Biochemist: An arginine on one strand of the target, a KTSC domain-containing protein from Pseudomonadota, meets both chains of our antibody Fv.

The target sequence is: MRAHRFPQSSMIARIGYDEETGILSISFHDTGKYLYYDVPVALFEEFCRAPSAGTFFNARIKDDFRCRRDPERRRFGPNA

The starting Fv is: VH: QITLKESGPTLVKPTQTLTLTCTFSGFPLDTGIIKISWIRQPPGKALEWLASIWALDRKNYNPSLKSRLTVTKDTSKNQVVLTMTNMDPVDTATYYCARSGKHSFDYWGQGTLVTVSS VL: DIQMTQSPSSLSTSVGDRVTITCRASQDIDDFLAWYQQKPGKAPKLLIYDADKLQSGVASRFSGSGSGTDFTFTISSLQPEDVATYFCQQDYALPFTFGQGTKLEIK

Structural biologist: That is Arg66, which forms salt bridges with L:Asp50 and L:Asp91. H: and L: mark the binder's heavy and light chains, target residues have no prefix, and numbering is sequential along each chain. None of these binders has been made or assayed; the structures and binding effects are all predictions.

Biochemist: Take isoleucine in place of H:Leu56, tyrosine in place of H:His103, isoleucine in place of L:Phe32 and histidine in place of L:Leu94. What do they do to binding?

Structural biologist: They strengthen predicted binding, and this candidate becomes the running best. H:Tyr103 rests against Arg66, which the histidine only grazes. L:His94 keeps the backbone hydrogen bond to Thr21 and adds a hydrogen bond to Asp38. L:Ile32 covers Tyr37, Arg66 and Arg68 as phenylalanine does, while H:Ile56 finds no lasting partner. With four substitutions together, none can take the credit.

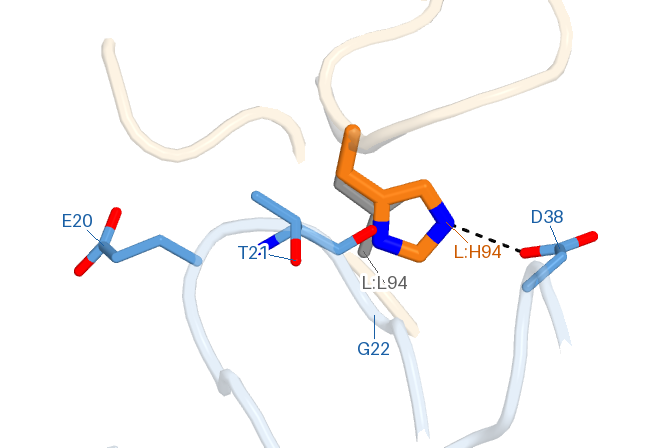
Histidine in place of L:Leu94 beside Thr21 and Asp38, with the old side chain gray, the new one orange and target residues blue. In every panel, a dashed line is a polar contact in that particular model; the text goes by what most predictions agree on, which may be fewer bonds.

Biochemist: Is binding lower or higher with serine in place of H:Arg58, histidine in place of H:Tyr103 and glycine in place of H:Ser104?

Structural biologist: Higher, by prediction, so all three carry forward. H:Arg58 pairs with Glu46 but sits near the like charge of Arg60. Serine gives up that salt bridge and hydrogen-bonds to the backbone of Val41 and Ala42, while H:Ile56 settles onto Pro40, Ala42 and Leu43. A smaller residue plausibly lets this loop fit against the helix, outweighing the reduced contact of H:His103 and H:Gly104 with Arg66.

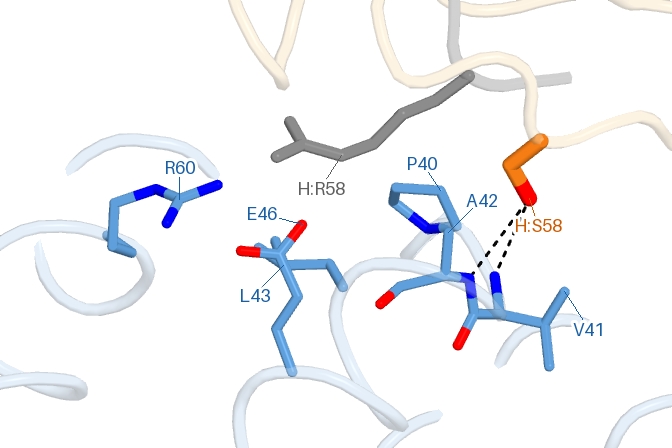
Serine in place of H:Arg58, with Val41, Ala42, Glu46 and Arg60.

Biochemist: Might a candidate with arginine in place of H:Gly32, valine in place of L:Gln27 and valine in place of L:Ile32 bind differently?

Structural biologist: Yes, far poorer binding is expected. Unlike glycine, H:Arg32 reaches the target and pairs with Asp64, but it brings positive charge up to Arg60. The shorter L:Val32 loses Arg68, as does L:Asp50. Neither residue at L:27 has a steady contact. Repulsion and lost packing could both contribute.

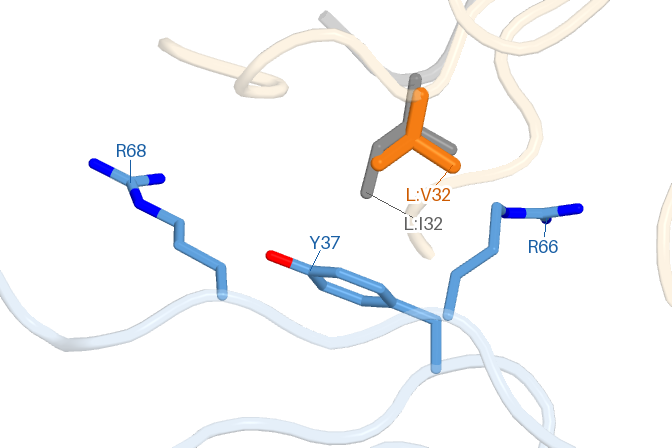
Valine in place of L:Ile32, with Tyr37, Arg66 and Arg68.

Biochemist: What happens with leucine in place of H:Ile33, asparagine in place of H:Lys102 and valine in place of L:Ile32?

Structural biologist: Modelled binding weakens. H:Lys102 lies along Asp64 and Phe65, hydrogen-bonds to the backbone of Asp63 and holds Arg66 through its own backbone. Asparagine merely brushes Asp64 and Arg66. L:Val32 keeps only Tyr37, and although H:Leu33 adds contact with Phe65, that apparently fails to compensate.

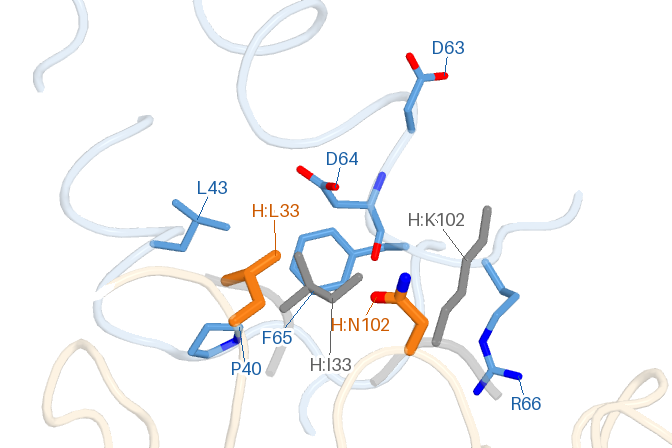
Asparagine in place of H:Lys102 and leucine in place of H:Ile33, with Asp63, Asp64, Phe65 and Arg66.

Biochemist: Is binding lower or higher with valine in place of H:Ile56, tryptophan in place of H:Lys102 and leucine in place of L:Ala93?

Structural biologist: Much lower, in the prediction. Tryptophan leans on Asp63 and Asp64 but makes neither of the lysine's hydrogen bonds, and H:Val56 falls short of Leu43. L:Leu93 touches Thr21 just as alanine does, so the heavy-chain substitutions look the likelier cause.

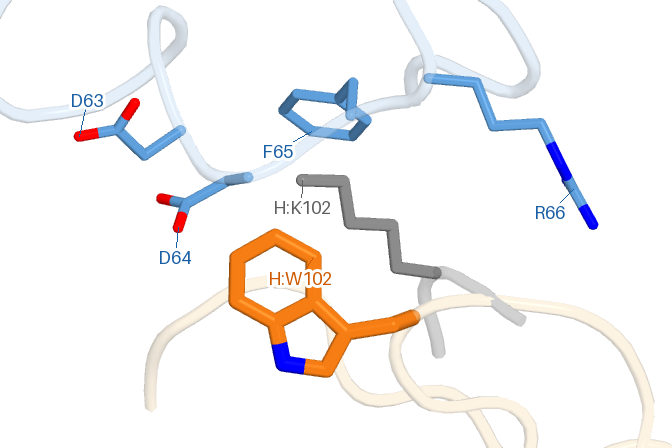
Tryptophan in place of H:Lys102, with Asp63, Asp64, Phe65 and Arg66.

Biochemist: Might valine in place of H:Ser58, on its own, alter binding?

Structural biologist: Yes, it is expected to bind far more poorly. Valine still meets Pro40 but has no hydroxyl to offer the backbone of Val41 and Ala42, and neighbouring H:Ile56 loses Ala42 and Leu43. This lone substitution suggests that serine supplies both hydrogen bonds and room for its neighbour to pack.

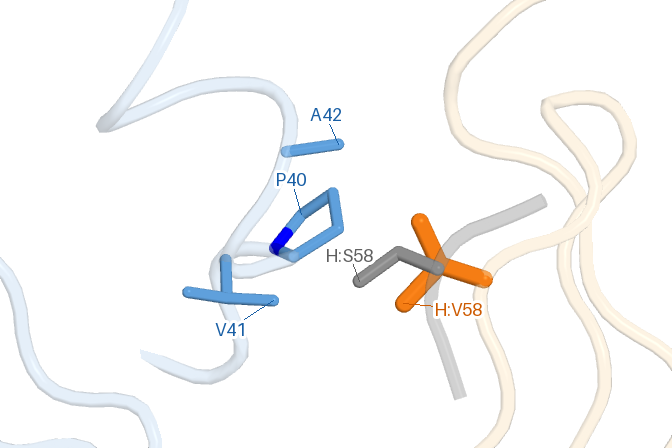
Valine in place of H:Ser58, with Pro40, Val41 and Ala42.

Biochemist: What do tyrosine in place of H:Ser58, leucine in place of H:Lys102 and glutamate in place of H:Gly104 do?

Structural biologist: They greatly weaken computed binding. Tyrosine hydrogen-bonds to Glu46 and Arg60, but the serine's bonds to the backbone disappear, along with the packing of H:Ile56. Leucine preserves the lysine's contacts except the bond to Asp63, which its hydrocarbon side chain cannot make. H:Glu104 puts a negative charge near Asp38, another possible cost.

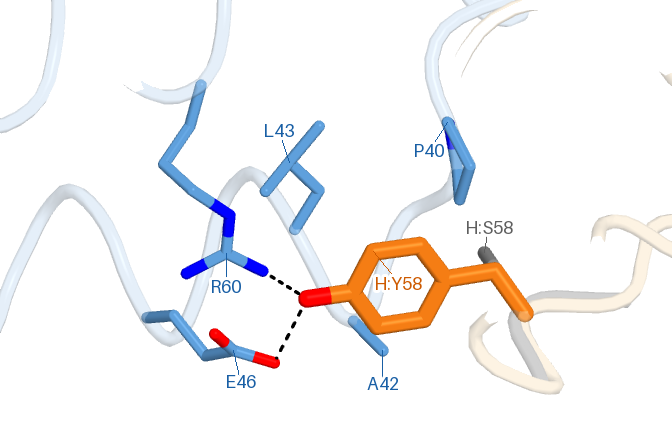
Tyrosine in place of H:Ser58, with Pro40, Glu46 and Arg60, the old binder laid onto the new pose.

Biochemist: Is binding lower or higher with just tyrosine in place of H:His103?

Structural biologist: Predicted binding is higher, making this the running best. Histidine scarcely reaches Arg66, whereas tyrosine lies against it, and the other contacts hold. The larger ring probably offers the arginine a broader surface, and such rings are common partners for its flat, charged end.

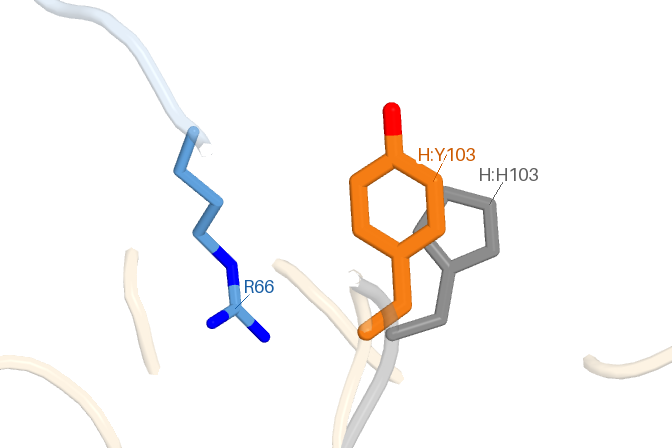
Tyrosine in place of H:His103, beside Arg66.

Biochemist: Might arginine in place of L:Ile32 change how it binds?

Structural biologist: Yes, poorer binding is expected. L:Arg32 still touches Tyr37 and Arg66, but it loses Arg68 and sets its positive charge beside Arg66. H:Lys102 and H:Tyr103 both lose their hold on Arg66 too, so repulsion seems to unsettle a residue that the two chains share.

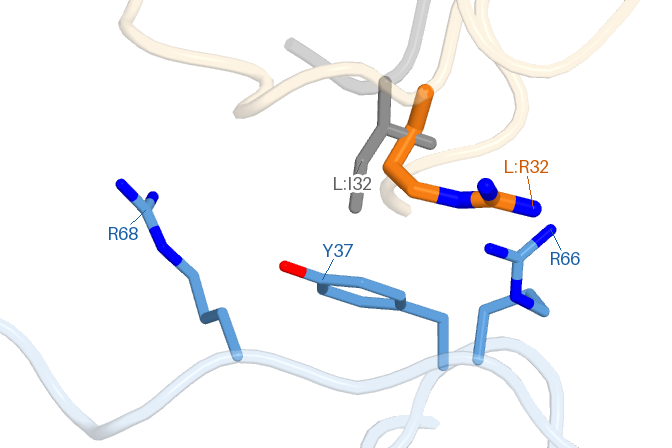
Arginine in place of L:Ile32, with Tyr37, Arg66 and Arg68.

Biochemist: What is the effect of aspartate in place of H:Asn60, isoleucine in place of L:Tyr92 and leucine in place of L:His94?

Structural biologist: Modelled binding strengthens, and this candidate takes over as the running best. The contacts don't explain why. H:Asn60 only skims Glu19, and the aspartate sits near the like charge of Asp38. L:Ile92 keeps Tyr37 but loses Ile23, while L:Leu94 retains the backbone bond to Thr21 and drops the bond to Asp38.

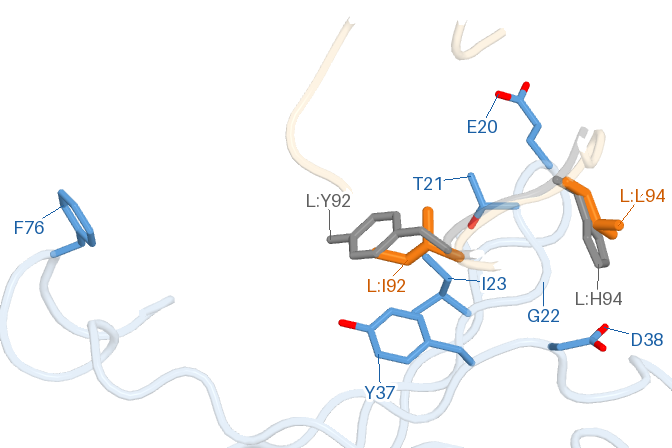
Leucine in place of L:His94 and isoleucine in place of L:Tyr92, with Thr21, Ile23, Tyr37 and Asp38.

Biochemist: Is binding lower or higher with asparagine in place of H:Trp54, aspartate in place of H:Tyr103, glutamate in place of L:Asp91 and tyrosine in place of L:Ile92?

Structural biologist: It is predicted to be far lower, and the pose is too uncertain to describe new contacts. In the running best, H:Trp54 covers Asp38, Pro40 and Phe65, H:Tyr103 and L:Asp91 hold Arg66, and L:Ile92 meets Tyr37. Exchanging two large rings for small polar groups may remove too much packing.

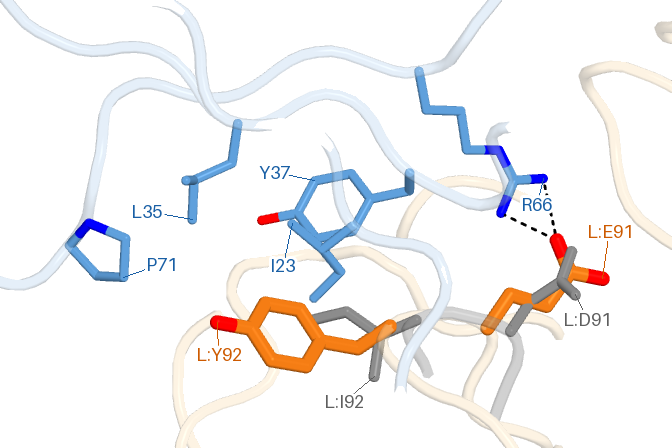
Tyrosine in place of L:Ile92 and glutamate in place of L:Asp91, with Ile23, Tyr37 and Arg66.

Biochemist: Might binding shift with leucine in place of H:Ile33, tyrosine in place of H:Ser58 and tryptophan in place of L:Ile92?

Structural biologist: Yes, it is expected to be much poorer. H:Tyr58 again trades the bonds to the helix backbone for Glu46 and Arg60, and H:Ile56 comes off Pro40 and Ala42. H:Leu33 and H:Trp54 both lose Phe65. L:Trp92 gains Ile23 and a hydrogen bond to Tyr37, seemingly too little to offset those losses.

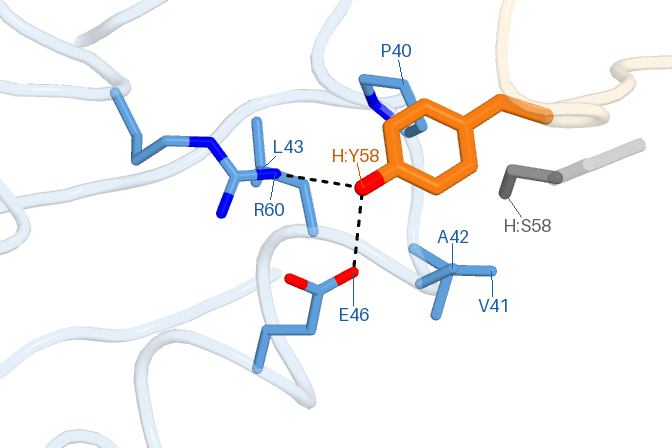
Tyrosine in place of H:Ser58, with Val41, Ala42, Glu46 and Arg60.

Biochemist: What comes of tyrosine in place of H:Ile33, leucine in place of H:Trp54, tryptophan in place of H:Ser58 and glutamine in place of L:Asp50?

Structural biologist: Computed binding weakens sharply, with no reliable placement of the binder. Judging from the old contacts, neutral glutamine forfeits salt bridges to Arg66 and Arg68, tryptophan may crowd the helix where serine fits, and the other two substitutions alter the packing around Phe65. Their shares cannot be separated.

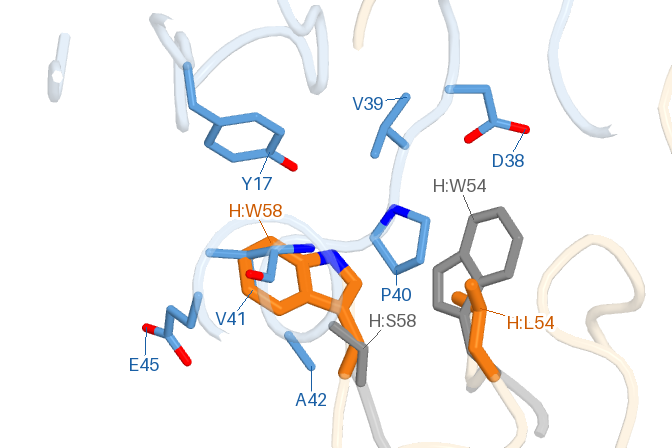
Tryptophan in place of H:Ser58 and leucine in place of H:Trp54, with Asp38, Pro40, Val41 and Ala42, the variant laid onto the earlier design's pose.

Biochemist: Is binding lower or higher with phenylalanine in place of H:Tyr103?

Structural biologist: Neither; the prediction is essentially the same, and the running best keeps tyrosine. Both rings lie against Arg66, which suggests that the six-membered ring matters and the hydroxyl adds little.

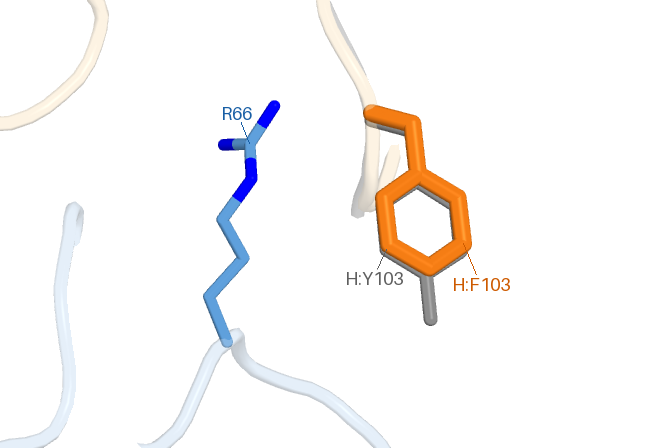
Phenylalanine in place of H:Tyr103, beside Arg66.

Biochemist: Might a candidate with tyrosine in place of H:Trp54, glutamate in place of L:Asp31 and methionine in place of L:Ile92 bind differently?

Structural biologist: Yes, far poorer binding is expected. H:Tyr54 hydrogen-bonds to Asp38 and keeps Pro40, but misses Phe65. L:Glu31 loses the aspartate's salt bridge to Arg68 despite having the same charge, and L:Ile32 and L:Asp50 also let go of Arg68. L:Met92 still meets Tyr37, so the losses at Phe65 and Arg68 are the more plausible explanation.

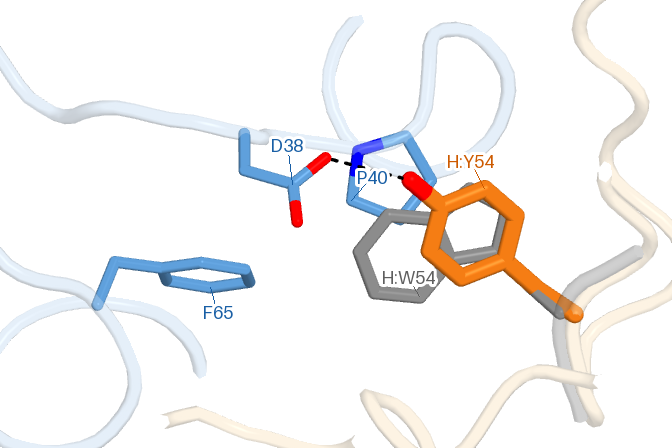
Tyrosine in place of H:Trp54, with Asp38, Pro40 and Phe65.

Biochemist: What do leucine in place of H:Ile56, arginine in place of H:Asp60 and threonine in place of H:Ser100 do to binding?

Structural biologist: They are predicted to weaken it greatly. H:Leu56 keeps Ala42 and Leu43 but loses Pro40. H:Arg60 removes a like charge near Asp38 and reaches Tyr17 and Val41, while H:Thr100 just grazes Asp38. Meanwhile H:Trp54 loses Asp38 and Phe65, and H:Ser58 loses its bond to Val41, so the new contacts may come at the expense of the loop's fit.

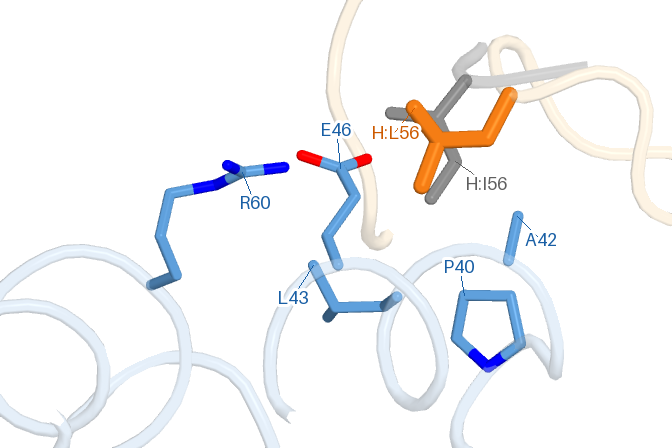
Leucine in place of H:Ile56, with Pro40, Ala42 and Leu43.

Biochemist: Which candidate ranks highest overall?

Structural biologist: The one that brings in H:Asp60 and L:Ile92 and restores L:Leu94. It also carries H:Ile56, H:Ser58, H:Tyr103, H:Gly104 and L:Ile32. It is predicted to bind far better than the start, with a confidently modelled interface.

Its sequence is: VH: QITLKESGPTLVKPTQTLTLTCTFSGFPLDTGIIKISWIRQPPGKALEWLASIWAIDSKDYNPSLKSRLTVTKDTSKNQVVLTMTNMDPVDTATYYCARSGKYGFDYWGQGTLVTVSS VL: DIQMTQSPSSLSTSVGDRVTITCRASQDIDDILAWYQQKPGKAPKLLIYDADKLQSGVASRFSGSGSGTDFTFTISSLQPEDVATYFCQQDIALPFTFGQGTKLEIK

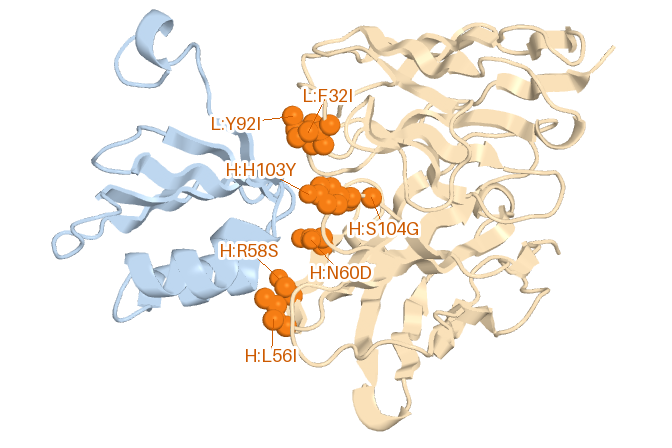
The whole final complex, with the target pale blue, the binder pale orange and side chains that differ from the start as orange spheres.

Biochemist: So what does this target want from a binder?

Structural biologist: Around Arg66 and Arg68, the predictions favor aspartates at L:31, L:50 and L:91, with uncharged packing from isoleucine at L:32 and tyrosine or phenylalanine at H:103. From Pro40 to Leu43, they favor a small hydrogen-bonding serine at H:58 alongside the nonpolar H:Ile56 and the broad ring of H:Trp54. H:Lys102 and H:Ile33 cover Asp64 and Phe65, H:Lys35 pairs with Asp38, and the backbone of L:94 holds Thr21.

The evidence is cleanest at H:58, H:103 and L:32, where substitutions appear alone; the rest is inferred from contacts and grouped changes. The predictions argue against branched or bulky residues at H:58, positive charge beside the target's arginines, smaller residues at H:54 and giving up the lysine at H:102, even when the replacement makes new contacts of its own.